# Reshaping a nanobody against a bacterial peroxiredoxin

The target, a thioredoxin-dependent peroxiredoxin: MVWIPGFGRYKAQPGNRVGDHAPDFTLKDDGGHDVTLSHEVGERPVVLVFYPRAGSPICTRQMCSLRDGWGELTARARVFGISYDDVDAIRRFKHDEKLPFVLLSDSDKSVARKYGVHGTFAPARVTFVIDSSGKIESVIEHIKAGDHAAQILASLPRDAGA

The starting nanobody: QVQLVESGGGLVQAGGSLRLSCAASERSSSIAFMGWFRQAPGKEREFVAAIELSEGRTDYADSVKGRFTISRDNNKNTISLQMNSLKPEDTAVYYCAAEEVYEDSGTEERTLHWGQGTQVTVSS

Modelled complex:
């Protein structure tokens, strides 16, 4: 299957499939501080929410769903939003939409490539759930923007909360 | 229903130029990208160039960078591919493509539409 490569699609590759160890990375967060995935793994599942662009209507609905479901999400997981936007843009997006979770800037697109979601202009809208051992537990490719918090909660490992 | 009509193909000597055009029959705000693919005999269809209709950002396959230029008409759903410094390996059927990106029942959907193709032949 082919498509125009402006927005990515999930492309299965070594390192991004369910059961693979999630590729490690270090990215700047919305405050300009380094976040390294391997340092966040261990206590709770880690959720990586790739989204095409800060401030777009669908991205706003998606992220507001996470904000509105945050109480249950933060009890069970660490959540990171990832886009190509620079630090200033993600900081503004977080502020304007009152997002309680961390946003990361993949401005050189390297992490989107490692996760097989790269597109020339934007990463694909895909969410990865990473278990406490650092393995990919699930990949959510069909994002329902207004229900995304519920999609994530249904995909979390059953370990501590079950 | 998006219909795409290509024109401008033909026979040209190596080093020459051709300009392809593609018109979309319907103007839809959900068409996010338009572009060109090509298929040589016995090969898979490959990406050539694309343009984002809203902001005009462009992308090119490595094999055509610096030689081909994609553009859009500001007043129409029409794109063009200016092909310069043509080589025999550029010989292929060139297909126009349009990608719709829309929301269906809260889920982002993407649909790719194809033209019928136009032959480009570059003789040595």
């Amino acid at each position: 299957m082919v498509w125009i490569p402006g927005f990515g699609r999930y492309k299965a590759q070594p390192g991004n499939r369910v059961g693979d160890h999630a590729p490690d990375f270090t990215l700047k967060d919305d405050g300009g501080h380094d976040v390294t995935l391997s340092h966040e793994v261990g206590e709770r599942p880690v959720v990586l929410v790739f989204y095409p662009r800060a401030g777009s209507p669908i991205c706003t609905r998606q992220m507001c769903s996470l904000r509105d479901g945050w109480g249950e999400l933060t009890a069970r997981a660490r959540v990171f939003g990832i886009s190509y936007d620079d630090v200033d843009a993600i900081r503004r997006f977080k502020h304007d939409e009152k997002l309680p979770f961390v946003l990361l800037s993949d401005s050189d697109k390297s992490v989107a490539r490692k996760y097989g979601v790269h597109g020339t202009f934007a990463p694909a809208r895909v969410t990865f759930v990473i278990d406490s051992s650092g393995k990919i537990e699930s990949v959510i490719e069909h994002i329902k923007a207004g229900d995304h918090a519920a999609q994530i909660l249904a995909s979390l490992p059953r370990d501590a909360g079950a | 229903q998006v219909q795409l009509v290509e024109s401008g193909g033909g026979l040209v000597q190596a080093g020459g130029s051709l300009r392809l055009s593609c018109a979309a029959s319907e103007r839809s705000s959900s068409i996010a990208f338009m572009g060109w693919f090509r298929q040589a005999p016995g090969k898979e269809r490959e990406f050539v160039a694309a343009i984002e209709l809203s902001e005009g950002r462009t992308d090119y396959a490595d094999s055509v960078k610096g030689r081909f230029t994609i553009s859009r008409d500001n007043n129409k759903n029409t794109i063009s591919l200016q092909m310069n410094s043509l080589k025999p390996e550029d010989t292929a059927v060139y297909y126009c493509a349009a990608e719709e990106v829309y929301e269906d029942s809260g889920t982002e959907e993407r649909t790719l539409h194809w033209g019928q193709g136009t032959q480009v032949t570059v003789s040595s």

The site combined the target's N-terminal loop, including Ile4 and Phe7, with the loop carrying Phe121. Basic target residues, among them Arg9, Arg53, Arg61 and Arg125, surrounded these nonpolar groups.

All structures and binding effects here, however plausible, were computed rather than measured. Each round placed substitutions in the parent, the best nanobody so far. Numbering is sequential along each chain, not by an antibody scheme.

## Round 1

Arg57 to Leu in CDR2 was paired with Ser105 to Gly in CDR3. The arginine had rested against the target's Phe121, while the serine only grazed its Lys144.

Predicted binding was essentially unchanged, and the parent stayed. Leu57 still met Phe121, suggesting that this contact needed a hydrocarbon surface more than a charge.

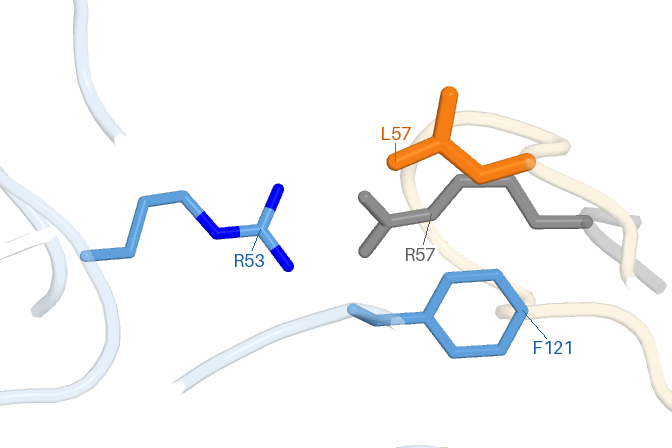
Arg57 to Leu beside target Arg53 and Phe121, with the old side chain gray, the new one orange and target residues blue. In every panel, a dashed line is a polar contact in that particular model; the text goes by what most predictions agree on, which may be fewer bonds.

## Round 2

Asp59 to Thr in CDR2 came with Gly106 to Ile in CDR3. Asp59 had hydrogen-bonded to the target's Thr120, and Gly106 had made a backbone hydrogen bond with its Ala145.

The pair was predicted to diminish binding and was dropped. No reliable pose emerged, so either the missing carboxylate or the bulk at 106 could have been responsible.

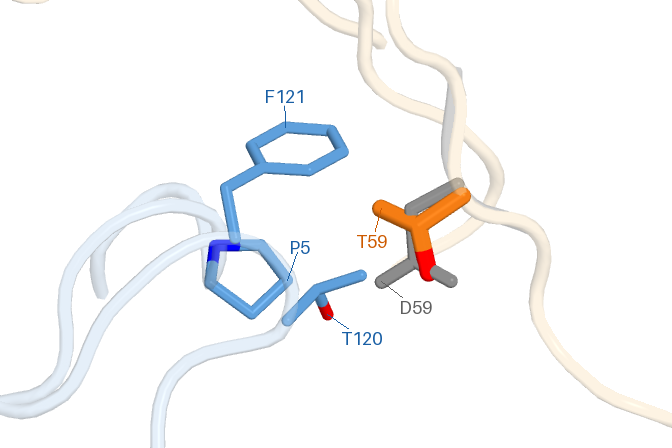
Asp59 to Thr, overlaid on the parent's pose, near target Pro5, Thr120 and Phe121.

## Round 3

This round changed Phe33 to His and Gly35 to Leu in CDR1, plus Glu99 to Phe and Gly106 to Tyr in CDR3. On the target, Phe33 had contacted Ile4, Gly6, Phe7 and Phe121, and Gly35 had brushed Ile4. Glu99 had formed a salt bridge with Arg9, and Gly106 had bonded to Ala145.

The variant came out behind in the prediction and was discarded. Its placement was uncertain, though lost charge pairing and crowding at the former glycines were plausible causes.

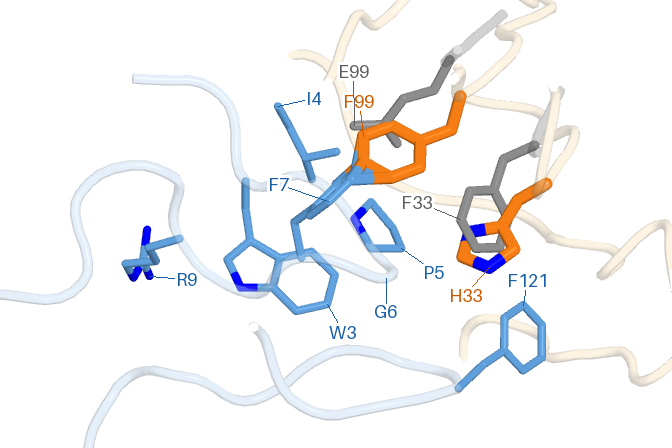
Phe33 to His and Glu99 to Phe near target Ile4, Phe7, Arg9 and Phe121.

## Round 4

Thr58 to Asn in CDR2 accompanied Glu99 to Tyr. Thr58 had lain at the edge of the target's Phe121, while Glu99 paired with its Arg9.

This design was predicted to bind more weakly and was set aside. It lacked a dependable pose. Tyrosine cannot replace a carboxylate in a salt bridge, which made position 99 the likelier cause.

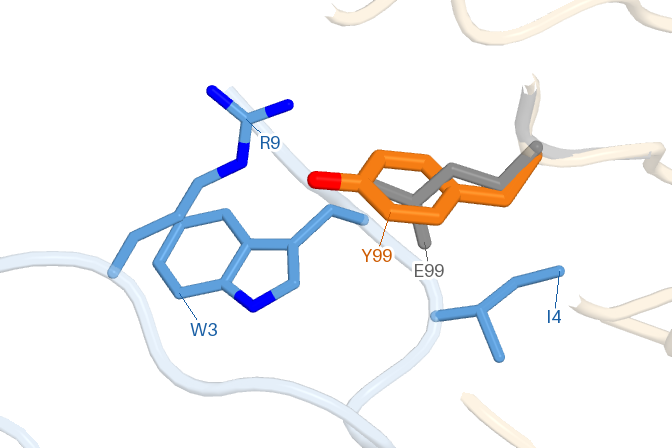
Glu99 to Tyr, overlaid on the parent's pose, near target Trp3, Ile4 and Arg9.

## Round 5

Gly106 to Ser and Leu112 to Pro altered CDR3 where it had met the target's Ala145 backbone and Ile4, respectively.

The prediction came out level, so the parent remained. The pose shifted: Ser106 lacked the backbone bond, Pro112 lay against the target's Trp3 and Ile4, and the binder's Glu103 switched from target Arg61 to Arg125. Gains and losses apparently balanced.

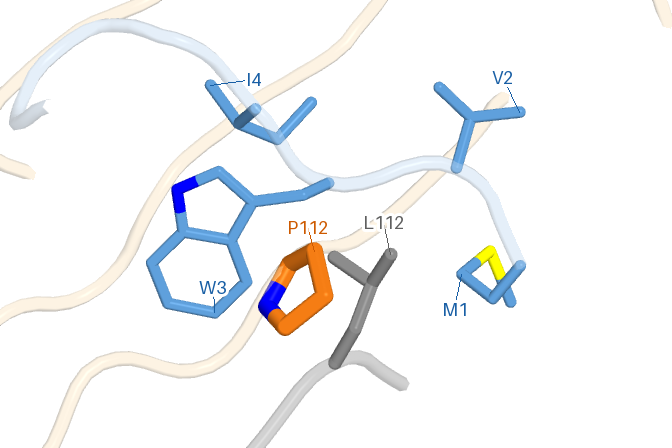
Leu112 to Pro beside target Met1, Val2, Trp3 and Ile4.

## Round 6

Gly106 to Asp was combined with Arg110 to Glu, also in CDR3. Gly106 had bonded to the target's Ala145. Arg110 had hydrogen-bonded to the backbone of target Phe7 and Gly8, close to the like charge of Arg9.

Predicted binding held steady, and neither substitution was kept. Asp106 retained the Ala145 bond, added one to the target's Gly146 backbone and took over Arg61 from the binder's Glu103. Glu110 paired with Arg9 but gave up the backbone bonds, perhaps offsetting the gains.

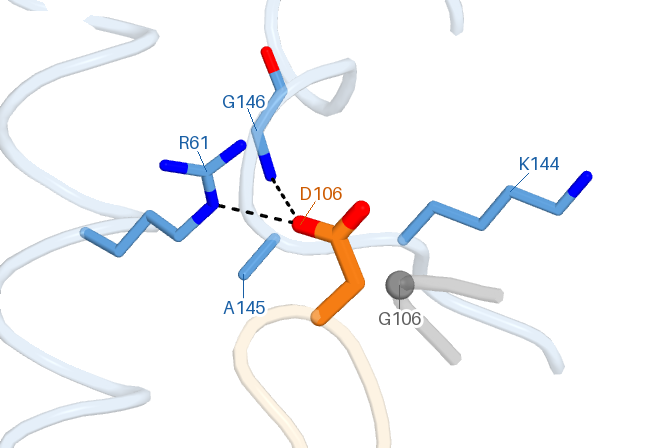
Gly106 to Asp among target Arg61, Lys144, Ala145 and Gly146.

## Round 7

The substitutions were Met34 to Lys in CDR1, with Glu99 to Val, Gly106 to Ser and Thr107 to Asp in CDR3. Met34 had skimmed the target's Ile4, and Thr107 its Ile143 and Lys144. Glu99 and Gly106 had engaged target Arg9 and Ala145.

Together they were predicted to diminish binding, and the parent stood. No trustworthy pose explained why, although the acid at 99 had again been removed.

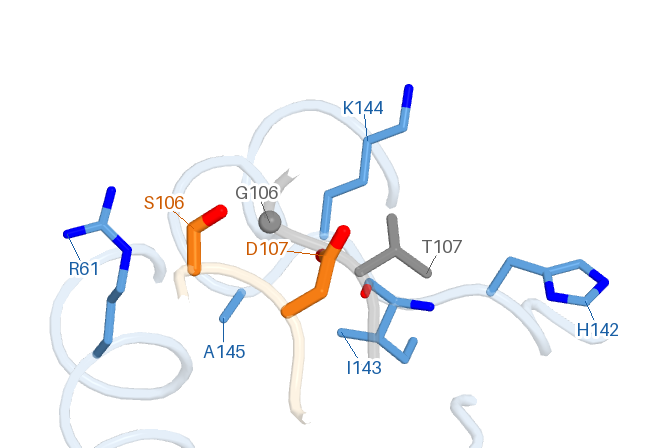
Thr107 to Asp and Gly106 to Ser near target Arg61, Ile143, Lys144 and Ala145.

## Round 8

Asp59 to Tyr, Glu99 to Ser, Gly106 to Asp and Glu108 to Lys were tried together. The old residues had bonded to the target's Thr120, Arg9, Ala145 and Arg125, in that order.

The variant came out far behind in the prediction and was rejected. Its pose was unresolved, but stripping acids from a binder facing basic residues probably hurt, as might placing lysine opposite Arg125.

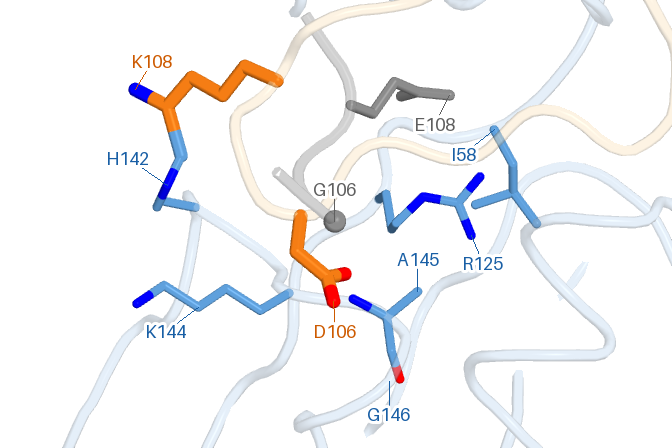
Gly106 to Asp and Glu108 to Lys near target Arg125, Lys144, Ala145 and Gly146.

## Round 9

Asp59 to Tyr and Gly106 to Leu replaced the partners of the target's Thr120 and Ala145.

The design was predicted to bind much more weakly and went no further. Without a credible pose, the effects could not be separated. As in round 2, position 59 had lost its acid while 106 gained nonpolar bulk.

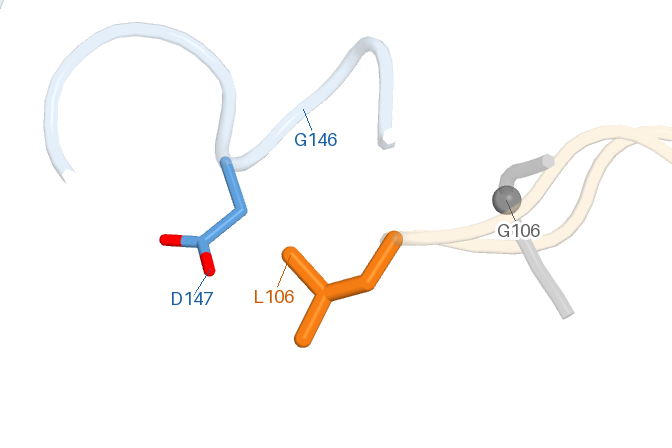
Gly106 to Leu beside target Gly146 and Asp147.

## Round 10

Phe33 to Ser was joined by Asp59 to Glu. Phe33 had spanned the target's N-terminal loop and Phe121, and Asp59 had bonded to its Thr120.

Binding was predicted to stay about the same, leaving the parent in place. Ser33 kept only Phe121, while Glu59 reached the target's Lys109. That salt bridge may have compensated for the lost ring.

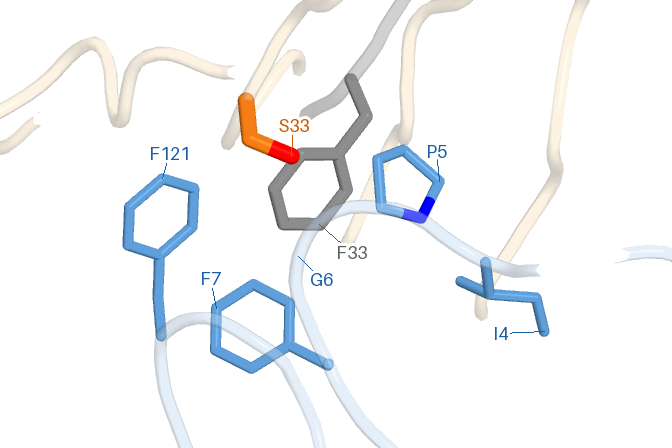
Phe33 to Ser near target Ile4, Gly6, Phe7 and Phe121.

## Round 11

Arg57 to Val came with Ala98 to Ile, Glu103 to Asp and Arg110 to Asn in CDR3. On the target, Arg57 had touched Phe121, Ala98 had grazed Ile4, Glu103 had paired with Arg61, and Arg110 had gripped the Phe7 and Gly8 backbone.

The set was predicted to diminish binding sharply and was abandoned. No convincing pose was found, though the shorter side chains may have fallen short of their partners.

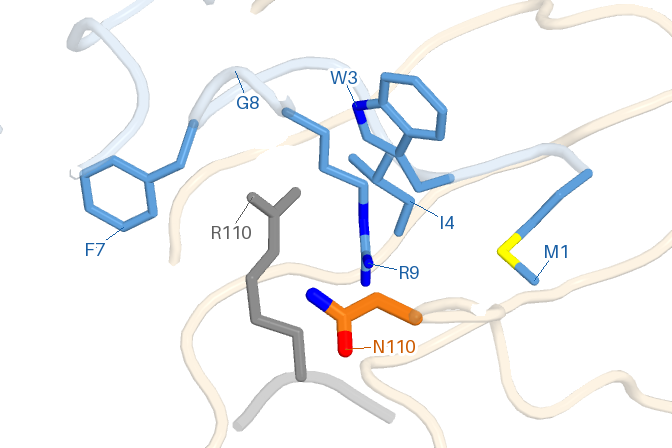
Arg110 to Asn, overlaid on the parent's pose, near target Phe7, Gly8 and Arg9.

## Round 12

Gly106 to Asp was paired with Arg110 to Lys. The old residues had bonded to the target's backbone, Gly106 at Ala145 and Arg110 at Phe7 and Gly8.

The pair was predicted to boost binding, and the variant became the parent. Asp106 again engaged the target's Arg61, Ala145 and Gly146, while Lys110 lay along its Phe7 and Arg9 and bonded to the Gly8 backbone. Only position 110 differed from round 6, so lysine suited it better than glutamate here, perhaps because backbone bonding outweighed repulsion from Arg9.

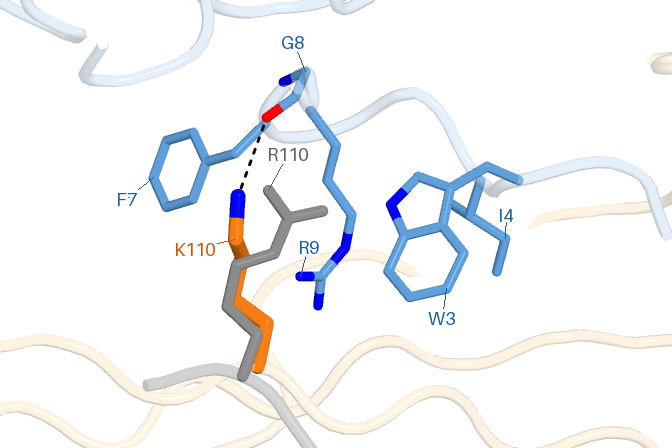
Arg110 to Lys beside target Phe7, Gly8 and Arg9.

## Round 13

Phe33 to Met accompanied Arg57 to Ile. In the new parent, Phe33 had touched the target's Gly6, Phe7 and Phe121, and Arg57 had met Phe121 near the like-charged Arg53.

The prediction showed no clear change, and the parent was retained. Both replacements kept Phe121, and Met33 also kept Phe7, suggesting that other nonpolar side chains could serve.

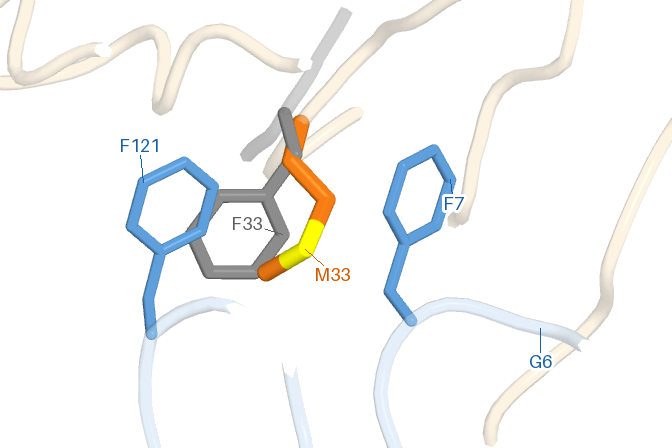
Phe33 to Met near target Gly6, Phe7 and Phe121.

## Round 14

Phe33 to Tyr came with Asp104 to Tyr in CDR3. Phe33 had sat against the target's Gly6, Phe7 and Phe121, while Asp104 only brushed its Ile58.

This variant came out ahead in the prediction and became the parent. Tyr33 kept Phe7 and Phe121, Tyr104 stayed peripheral, and the binder's Asp59 gained a salt bridge with target Lys109. That bridge may have helped, but neither tyrosine's own contacts explained the gain.

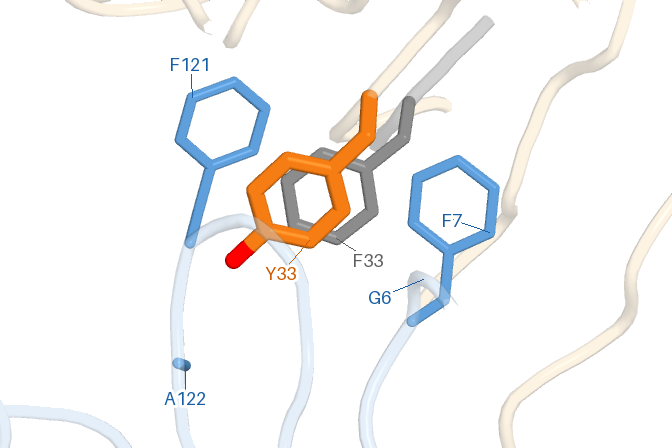
Phe33 to Tyr among target Gly6, Phe7, Phe121 and Ala122.

## Round 15

Met34 to Trp, Thr58 to Met, Glu99 to Asp and Ser105 to Asp were introduced together. In this parent, Met34 had no stable target contact, and the others merely grazed the target's Phe121, Phe7 and Arg61, respectively.

The design was predicted to bind more tightly, and all four were carried forward. Asp99 contacted the target's Phe7 and paired with Arg9, Asp105 paired with its Lys144, and the binder's Glu103 regained Arg61. Trp34 and Met58 made only glancing contact, so charge pairing was the likeliest explanation, though no substitution was tested alone.

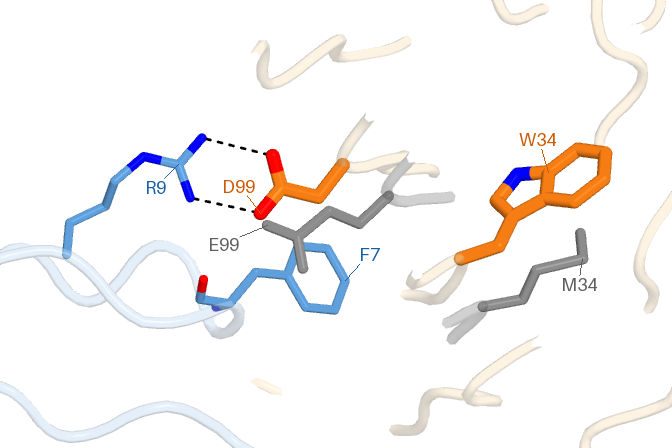
Glu99 to Asp and Met34 to Trp near target Phe7 and Arg9.

## Round 16

Arg57 to Phe was combined with Leu112 to Val. Arg57 had leaned on the target's Phe121, and Leu112 on its Pro5 and Phe7.

The variant fell far behind in the prediction and was not kept. No reliable pose emerged. A rigid ring might have fitted poorly at 57, or valine might have left a gap at 112.

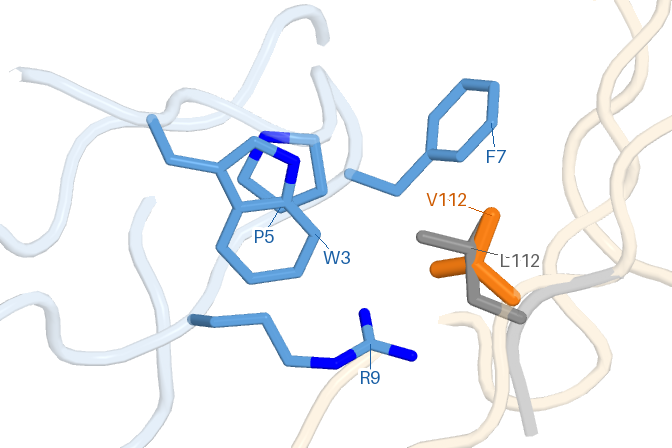
Leu112 to Val, overlaid on the parent's pose, near target Trp3, Pro5, Phe7 and Arg9.

## The final design and what the target wants

The best design came from round 15: QVQLVESGGGLVQAGGSLRLSCAASERSSSIAYWGWFRQAPGKEREFVAAIELSEGRMDYADSVKGRFTISRDNNKNTISLQMNSLKPEDTAVYYCAADEVYEYDDTEEKTLHWGQGTQVTVSS

It carried Tyr33, Trp34, Met58, Asp99, Tyr104, Asp105, Asp106 and Lys110. It was predicted to bind far more tightly than the start, with moderate confidence in the modelled interface.

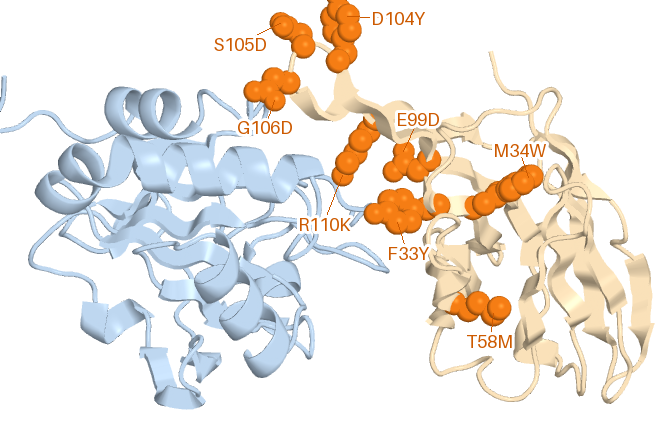
The final complex, with the target pale blue, the binder pale orange and side chains differing from the start as orange spheres.

The predictions favored a nonpolar center ringed by acids. The binder's Tyr33, Phe37, Ala50 and Leu112 covered the target's Phe7, with Tyr33, Ala50 and Arg57 on Phe121. Position 33 tolerated some variety, and 57 accepted leucine or isoleucine.

Around that center, the binder's Glu52 and Glu55 paired with target Arg53, Asp59 with Lys109, Asp99 with Arg9, Glu103 and Asp106 with Arg61, Asp105 with Lys144, and Glu108 with Arg125. Position 110 was the exception, favoring a lysine that could bond to the target's Gly8 backbone.

The predictions argued against removing the acid at 59 or 99 and against bulky nonpolar residues at 106. They also cast doubt on lysine at 108, and on phenylalanine at 57 combined with valine at 112. Each warning came from grouped substitutions, so none convicts a single residue.